The target is phosphoglycerate mutase: MIILRHCESEFNRLYTLTGRDPGVADPCLSAQGREHARRLVHELAGEHITRILVSPFTRALETAAPIAKALGITPEITPLVRERGMYSCDEGSPASALCSAWPRLDFAGLDEIWWSDLPESDRHLQSRVQRFRSFMAAQPASGETLVVSHWWFLLGLCGDSLENGDWRHEHL

The starting binder, a nanobody numbered sequentially along its chain, was: EVQLVESGGGLVQPGRSLTLSCAASGFTFSNNAMGWYRQAPGKQRELVAAILGEFSLYADSVKGRFTISRDNAKNSIYLQMNSLRPEDTALYYCAALGFPGSSPYWGQGTQVTVSS

The two are predicted to dock like this:
Amino acid sequence: MIILRHCESEFNRLYTLTGRDPGVADPCLSAQGREHARRLVHELAGEHITRILVSPFTRALETAAPIAKALGITPEITPLVRERGMYSCDEGSPASALCSAWPRLDFAGLDEIWWSDLPESDRHLQSRVQRFRSFMAAQPASGETLVVSHWWFLLGLCGDSLENGDWRHEHL
Amino acid sequence: EVQLVESGGGLVQPGRSLTLSCAASGFTFSNNAMGWYRQAPGKQRELVAAILGEFSLYADSVKGRFTISRDNAKNSIYLQMNSLRPEDTALYYCAALGFPGSSPYWGQGTQVTVSS
Repeated sequence: MIILRHCESEFNRLYTLTGRDPGVADPCLSAQGREHARRLVHELAGEHITRILVSPFTRALETAAPIAKALGITPEITPLVRERGMYSCDEGSPASALCSAWPRLDFAGLDEIWWSDLPESDRHLQSRVQRFRSFMAAQPASGETLVVSHWWFLLGLCGDSLENGDWRHEHL
Repeated sequence: EVQLVESGGGLVQPGRSLTLSCAASGFTFSNNAMGWYRQAPGKQRELVAAILGEFSLYADSVKGRFTISRDNAKNSIYLQMNSLRPEDTALYYCAALGFPGSSPYWGQGTQVTVSS
């Protein structure tokens, strides 16, 4: 599979500048993050991608959107790959609000309140990582899947950190 | 220039404890994620623990025995290793994680050997 950490969000930008939680729930991408997401279309053009799994956080959905459009793939929403609940940005938008904002995506399997309690324990994060590993192991052609996720989740999944907008091949 | 200097490794008997230290320089320490990795002979390097702000992550094999901590005033992270086992024998690396557009920065490592 290919793992991708969402591009820079407005929360990432503000936190980098100040070192403080800016109190912004479910942030969108920054201007630089949107530019990067458009460049990812070209970076991923040579890759064989037939499925996109994406976190329900707005920053992940916005990262996936230009890639999904270019590939002609409808992203599939999975809360399994959501970020660890740590900061204000890890409070999501309710599923009903996401349905309104993203009318072409299917949120039917998503609970109205789907994000993790703040703070999310290490044990809970690792349990989600293992459930996602089991889910992917059961999938045909998992090597053709793009997974759009977050820093702590991907660190738990692959044992290495990714920067905003970084992607790589990962073998489970 | 980013520099990471590990210390505190050595030879210890099973069931004993060690504390590893990593002194960091050349970047804004308090805003960056830090981690400990290890590599046993013939094995791939694996994550042991990571820390960002107040949050930490541990490999399953070390949970309950190892504790990562940080001291922003000293630009340092620590790994307290309790109840050491022979399978903890490895070269332990400090890592600076989360730098934009770059691979993690690695220290040179400190050897931990757990043997009778």

Every structure and every effect on binding here was a computational prediction, not a measurement.

## Positions 31 and 50

We begin with binder Asn31 to Thr and Ala50 to Ile. Asn31 had grazed target Thr16 and Gly19, and Ala50 target Trp152 and Leu155. The predicted interaction lost much of its strength against the starting design, our initial reference. Ile50 pressed against Trp152 and Leu155, but binder Leu47 lost Leu155, suggesting that the added bulk displaced a neighbour.

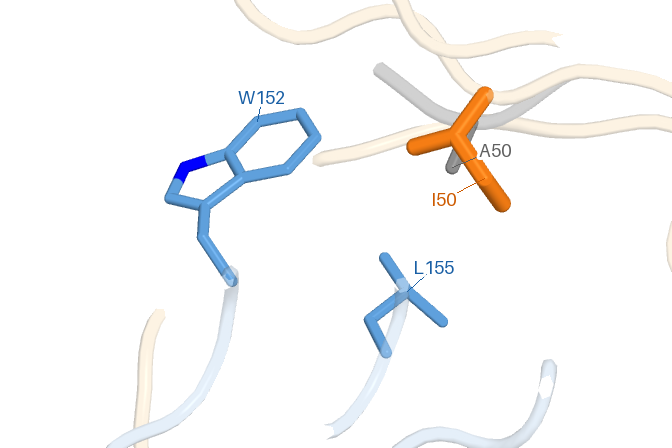
Ala50 to Ile beside target Trp152 and Leu155, with the old side chain gray, the new one orange and the target blue. Each close-up shows one of several predicted models, with close polar atoms joined by dashes; a bond that most other predictions lack is treated as absent in the text.

## Positions 50 and 97

Next came Ala50 to Lys with Leu97 to Asn, replacing a CDR3 leucine that rested on target Trp151 and Ser161. Benchmarked against the reference, this variant ranked far lower for predicted binding. It could not be placed reliably, perhaps because polar groups suited this hydrophobic patch poorly.

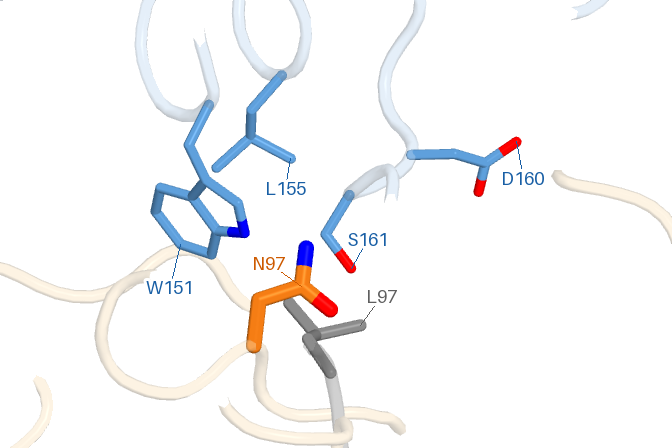
Leu97 to Asn near target Trp151 and Ser161.

## Positions 50, 55 and 102

This variant combined Ala50 to Ile, Phe55 to Trp and Ser102 to Lys. Phe55 had lain against target Met86, Tyr87, Pro119 and Trp152, while Ser102 skimmed target Glu163. Together they were a large predicted setback, with no dependable binding arrangement to explain it.

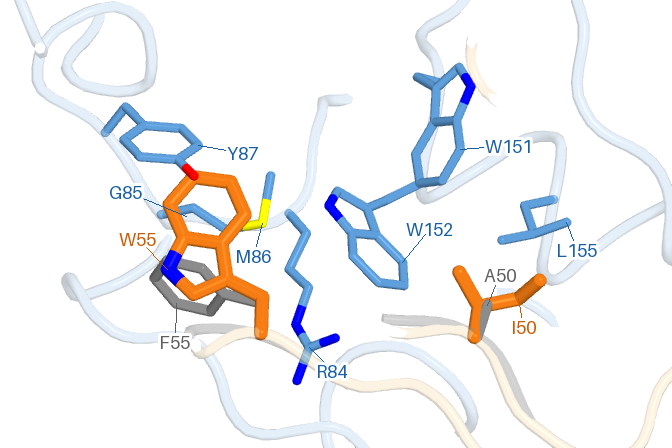
Phe55 to Trp and Ala50 to Ile, overlaid on the earlier pose, near target Met86, Trp152 and Leu155.

## Positions 31 and 52

Asn31 to Gln accompanied Leu52 to Phe, in CDR2, where the leucine had brushed target Tyr87 and Trp152. With both in place, the binder was predicted to bind more loosely. It docked differently, with Phe52 against target Trp152 and Leu155 and Gln31 grazing target Met86. The ring may not have fitted the original arrangement.

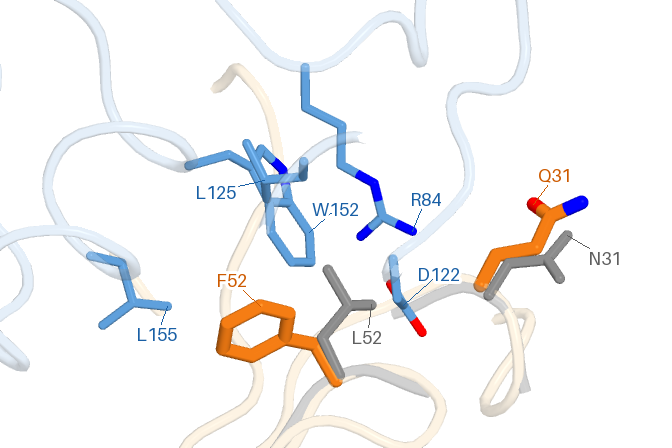
Leu52 to Phe and Asn31 to Gln, with the old binder overlaid on the new pose and target Trp152 and Leu155 shown.

## Positions 31 and 58

Then came Asn31 to Ser and Tyr58 to Ala. Tyr58 had made backbone hydrogen bonds with target Asp122 and Gln126. The modelled interaction roughly kept the reference's strength. Ala58 retained the Gln126 bond, while Ser31 had no steady partner. Binder Lys63 lost its salt bridge to Asp122 and binder Leu97 left target Trp151, so those contacts seemed dispensable here.

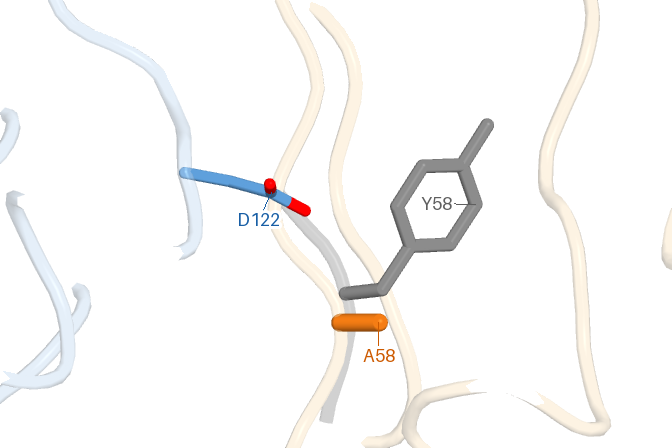
Tyr58 to Ala beside target Asp122.

## Positions 33 and 50

Ala33 to Trp and Ala50 to Leu enlarged two small residues, the first a CDR1 alanine nestled against target Trp151. The variant ranked far below the reference for computed binding. No trustworthy pose emerged, possibly because the larger side chains lacked room.

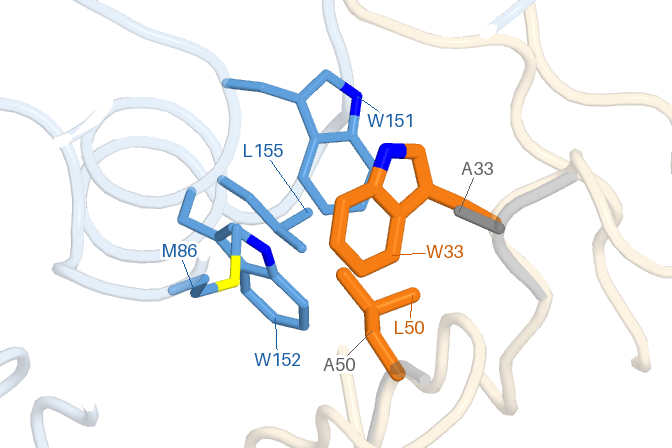
Ala33 to Trp and Ala50 to Leu, overlaid on the earlier pose, near target Trp151, Trp152 and Leu155.

## Position 104

Pro104 to Asn replaced a CDR3 residue that only just reached target Ser161. On its own, it was a large improvement for predicted binding, and the variant became the reference. Asn104 hydrogen-bonded to the backbone of Ser161. That likely mattered, since an amide can donate a hydrogen bond and proline cannot, though freeing the loop may also have helped.

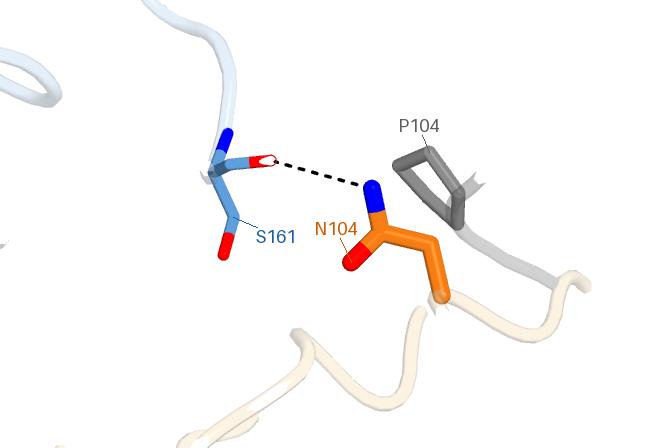
Pro104 to Asn beside target Ser161.

## Positions 50 and 52

Ala50 to Asn came with Leu52 to Tyr. In the new reference, Ala50 grazed target Leu155, and Leu52 sat against target Met86, Trp151 and Trp152. So changed, the binder was expected to bind far more loosely. Asn50 hydrogen-bonded to the target's Gly159 backbone and Tyr52 to its Gln126, but in a different pose. The new bonds apparently could not replace the earlier fit.

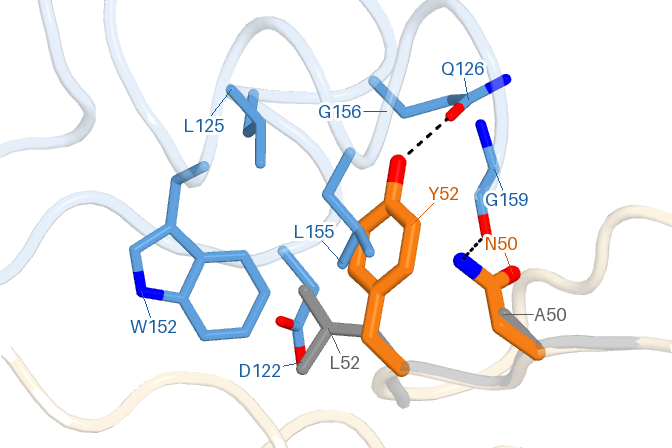
Leu52 to Tyr and Ala50 to Asn, with the old binder overlaid on the new pose, near target Gln126, Trp152 and Gly159.

## Position 102

Ser102 to Asn altered a residue in light contact with target Glu163. The computed interaction stayed about as strong as the reference's. Asn102 touched Glu163 just as lightly, suggesting a peripheral position.

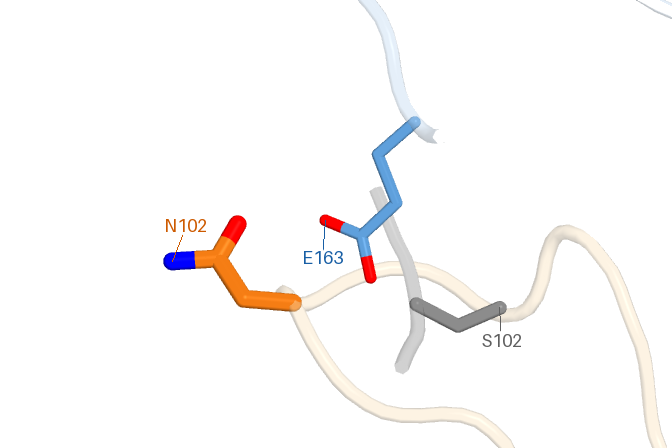
Ser102 to Asn, with the old binder overlaid on the new pose, beside target Glu163.

## Positions 33, 56 and 58

Here the changes were Ala33 to Phe, Ser56 to Tyr and Tyr58 to Lys. Ala33 had touched target Trp151, while backbone hydrogen bonds linked Ser56 to target Arg84 and Tyr58 to target Asp122 and Gln126. Against the reference, predicted binding ranked far lower. Those bonds vanished, and Phe33 spread onto target Met86 and Trp152 as binder Leu52 and Phe55 lost Trp152. The new ring may have crowded out CDR2.

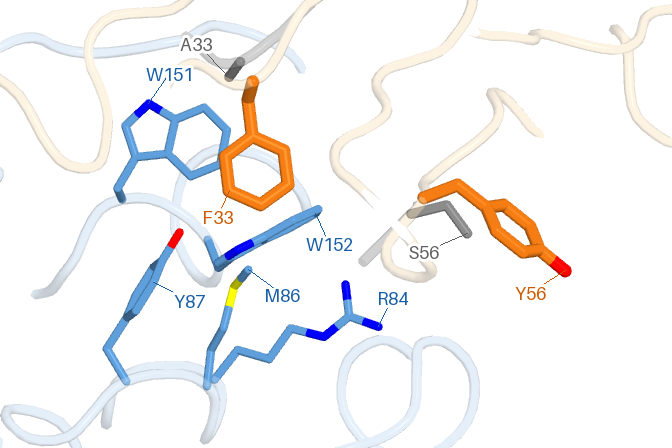
Ala33 to Phe and Ser56 to Tyr near target Arg84, Met86, Trp151 and Trp152.

## Position 102 again

Ser102 to Arg put a positive charge where serine had skimmed target Glu163. It was an essentially neutral change for predicted binding. Binder Leu57 gained contact with target Gln126, but Arg102 formed no salt bridge, so a nearby opposite charge was apparently not enough.

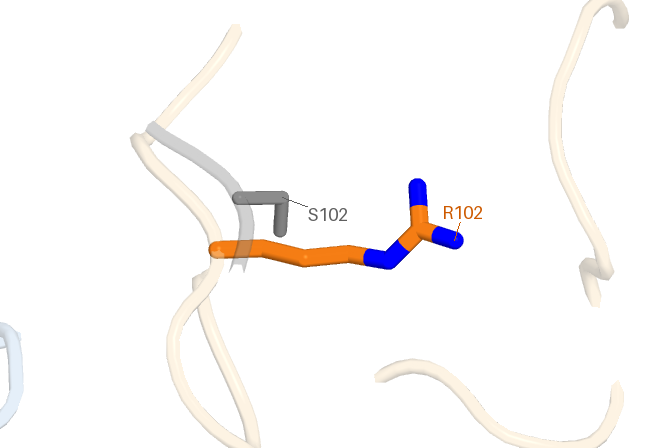
Ser102 to Arg, with no target residue close enough to draw.

## Positions 31, 52 and 99

Asn31 to Arg, Leu52 to Pro and Phe99 to Tyr arrived together. Asn31 had rested on target Tyr15, Leu52 on target Met86, Trp151 and Trp152, and Phe99 on target Tyr87. With these changes, the binder was modelled to bind much more loosely. The pose shifted: Arg31 made a backbone hydrogen bond with Tyr87, Tyr99 reached both tryptophans, and Pro52 lacked the Met86 contact. Binder framework residues Tyr37 and Leu47 lost target Gly159, which may have outweighed the gains.

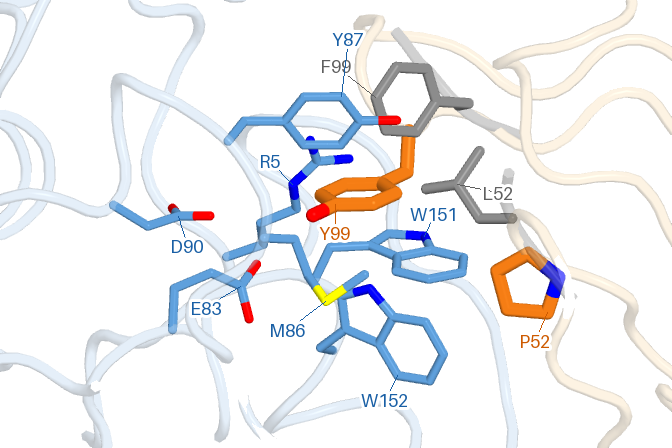
Phe99 to Tyr and Leu52 to Pro near target Met86, Tyr87, Trp151 and Trp152.

## Positions 99 and 100

Phe99 to Lys and Pro100 to Phe replaced CDR3 residues that lay on target Tyr87 and Asn12, respectively. The predicted interaction gained strength, making this variant the reference. Lys99 made a backbone hydrogen bond with target Arg5 and leaned on target Trp151, while Phe100 met target Phe11, Tyr15 and Tyr87. Moving the ring along plausibly suited that aromatic cluster, though neither change was tested alone.

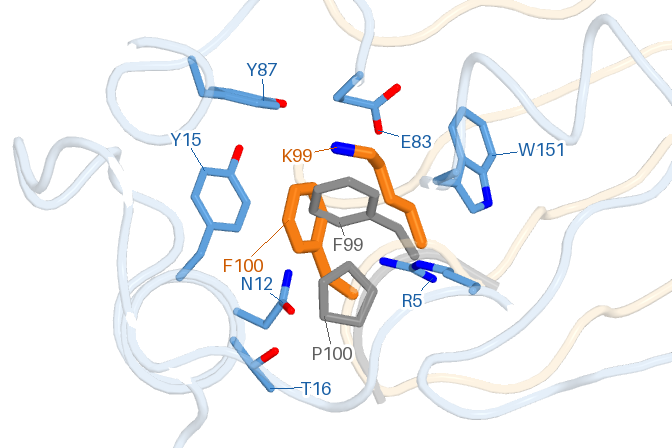
Phe99 to Lys and Pro100 to Phe near target Arg5, Tyr15, Tyr87 and Trp151.

## Positions 55, 98 and 101

Next were Phe55 to Ala, Gly98 to Ala and Gly101 to Leu. Phe55 had covered target Arg84, Met86, Pro119 and Trp152. Gly98 had brushed target Arg5, Trp151 and Ser161 through Glu163, and Gly101 target Thr16. The variant ranked above the reference for predicted binding and replaced it. Ala55 kept Met86 and Trp152, Leu101 found no steady partner, and Ala98 lay against Glu163 with backbone hydrogen bonds to Arg5 and Ser161. Replacing flexible glycines may have steadied CDR3, but the credit belongs to the set.

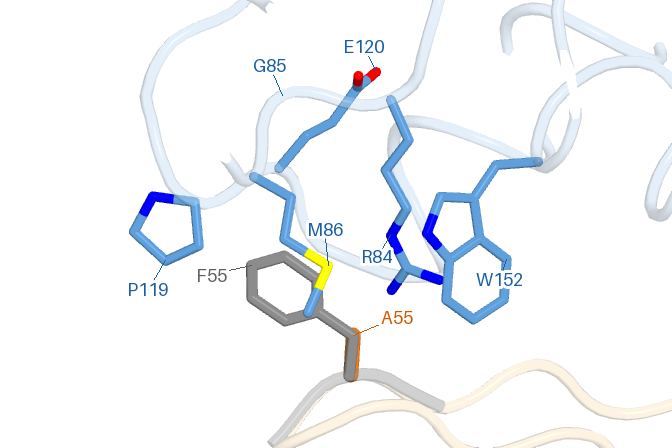
Phe55 to Ala near target Arg84, Met86, Pro119 and Trp152.

## Positions 55 and 102

Ala55 to Phe restored the ring beside target Met86 and Trp152, while Ser102 to Ala removed a hydroxyl near target Glu163. The pair was about neutral for predicted binding and was not kept. Phe55 regained target Arg84 and Pro119, and Ala102 still grazed Glu163. Binder Asn31 lost its hydrogen bond to target Gly19 and binder Lys99 left target Trp152, perhaps offsetting the extra packing.

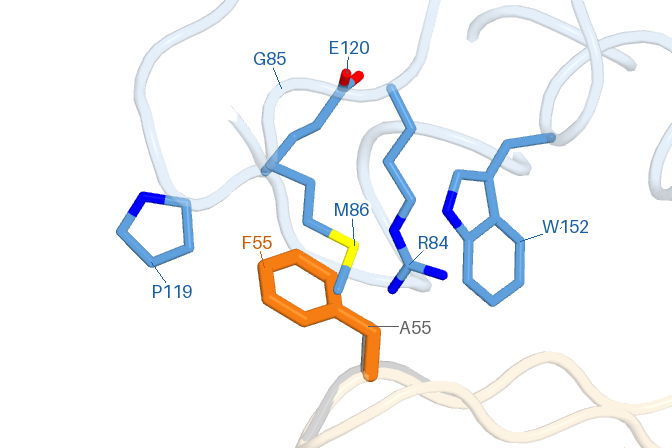
Ala55 to Phe near target Arg84, Met86, Pro119 and Trp152.

## What the predictions favored

The best design carried Phe55 to Ala, Gly98 to Ala, Phe99 to Lys, Pro100 to Phe, Gly101 to Leu and Pro104 to Asn. Its interface was confidently modelled, and its predicted binding far surpassed the start's.

Its sequence was: EVQLVESGGGLVQPGRSLTLSCAASGFTFSNNAMGWYRQAPGKQRELVAAILGEASLYADSVKGRFTISRDNAKNSIYLQMNSLRPEDTALYYCAALAKFLSSNYWGQGTQVTVSS

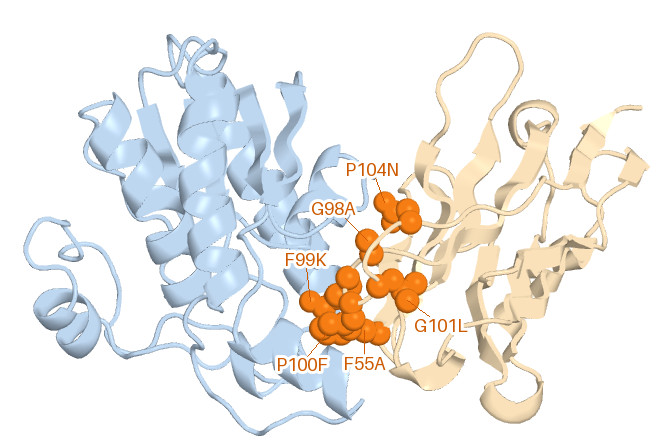
The final complex, with the target pale blue, the binder pale orange and the changed side chains as orange spheres.

So what did this target want? In the binder's CDR3, the predictions favored Asn104 bonding to target Ser161, the only gain traced to a single change. They also favored a small residue at 98, an aromatic at 100 for target Phe11, Tyr15 and Tyr87, and lysine at 99, which ultimately formed a salt bridge with target Glu83.

Elsewhere, they favored keeping nonpolar binder Ala33, Leu47, Leu52, Leu57 and Leu97 over target Trp151, Trp152 and Leu155, flanked by hydrogen bonds from binder Tyr37, Ser56 and Tyr58. Binder position 102 was tolerant, and 55 accepted Ala or Phe.

What they disfavored, always in combination with other changes, was enlarging binder Ala33 or Ala50, or replacing Leu52. Around the target's tryptophans, the predictions favored preserving the compact fit.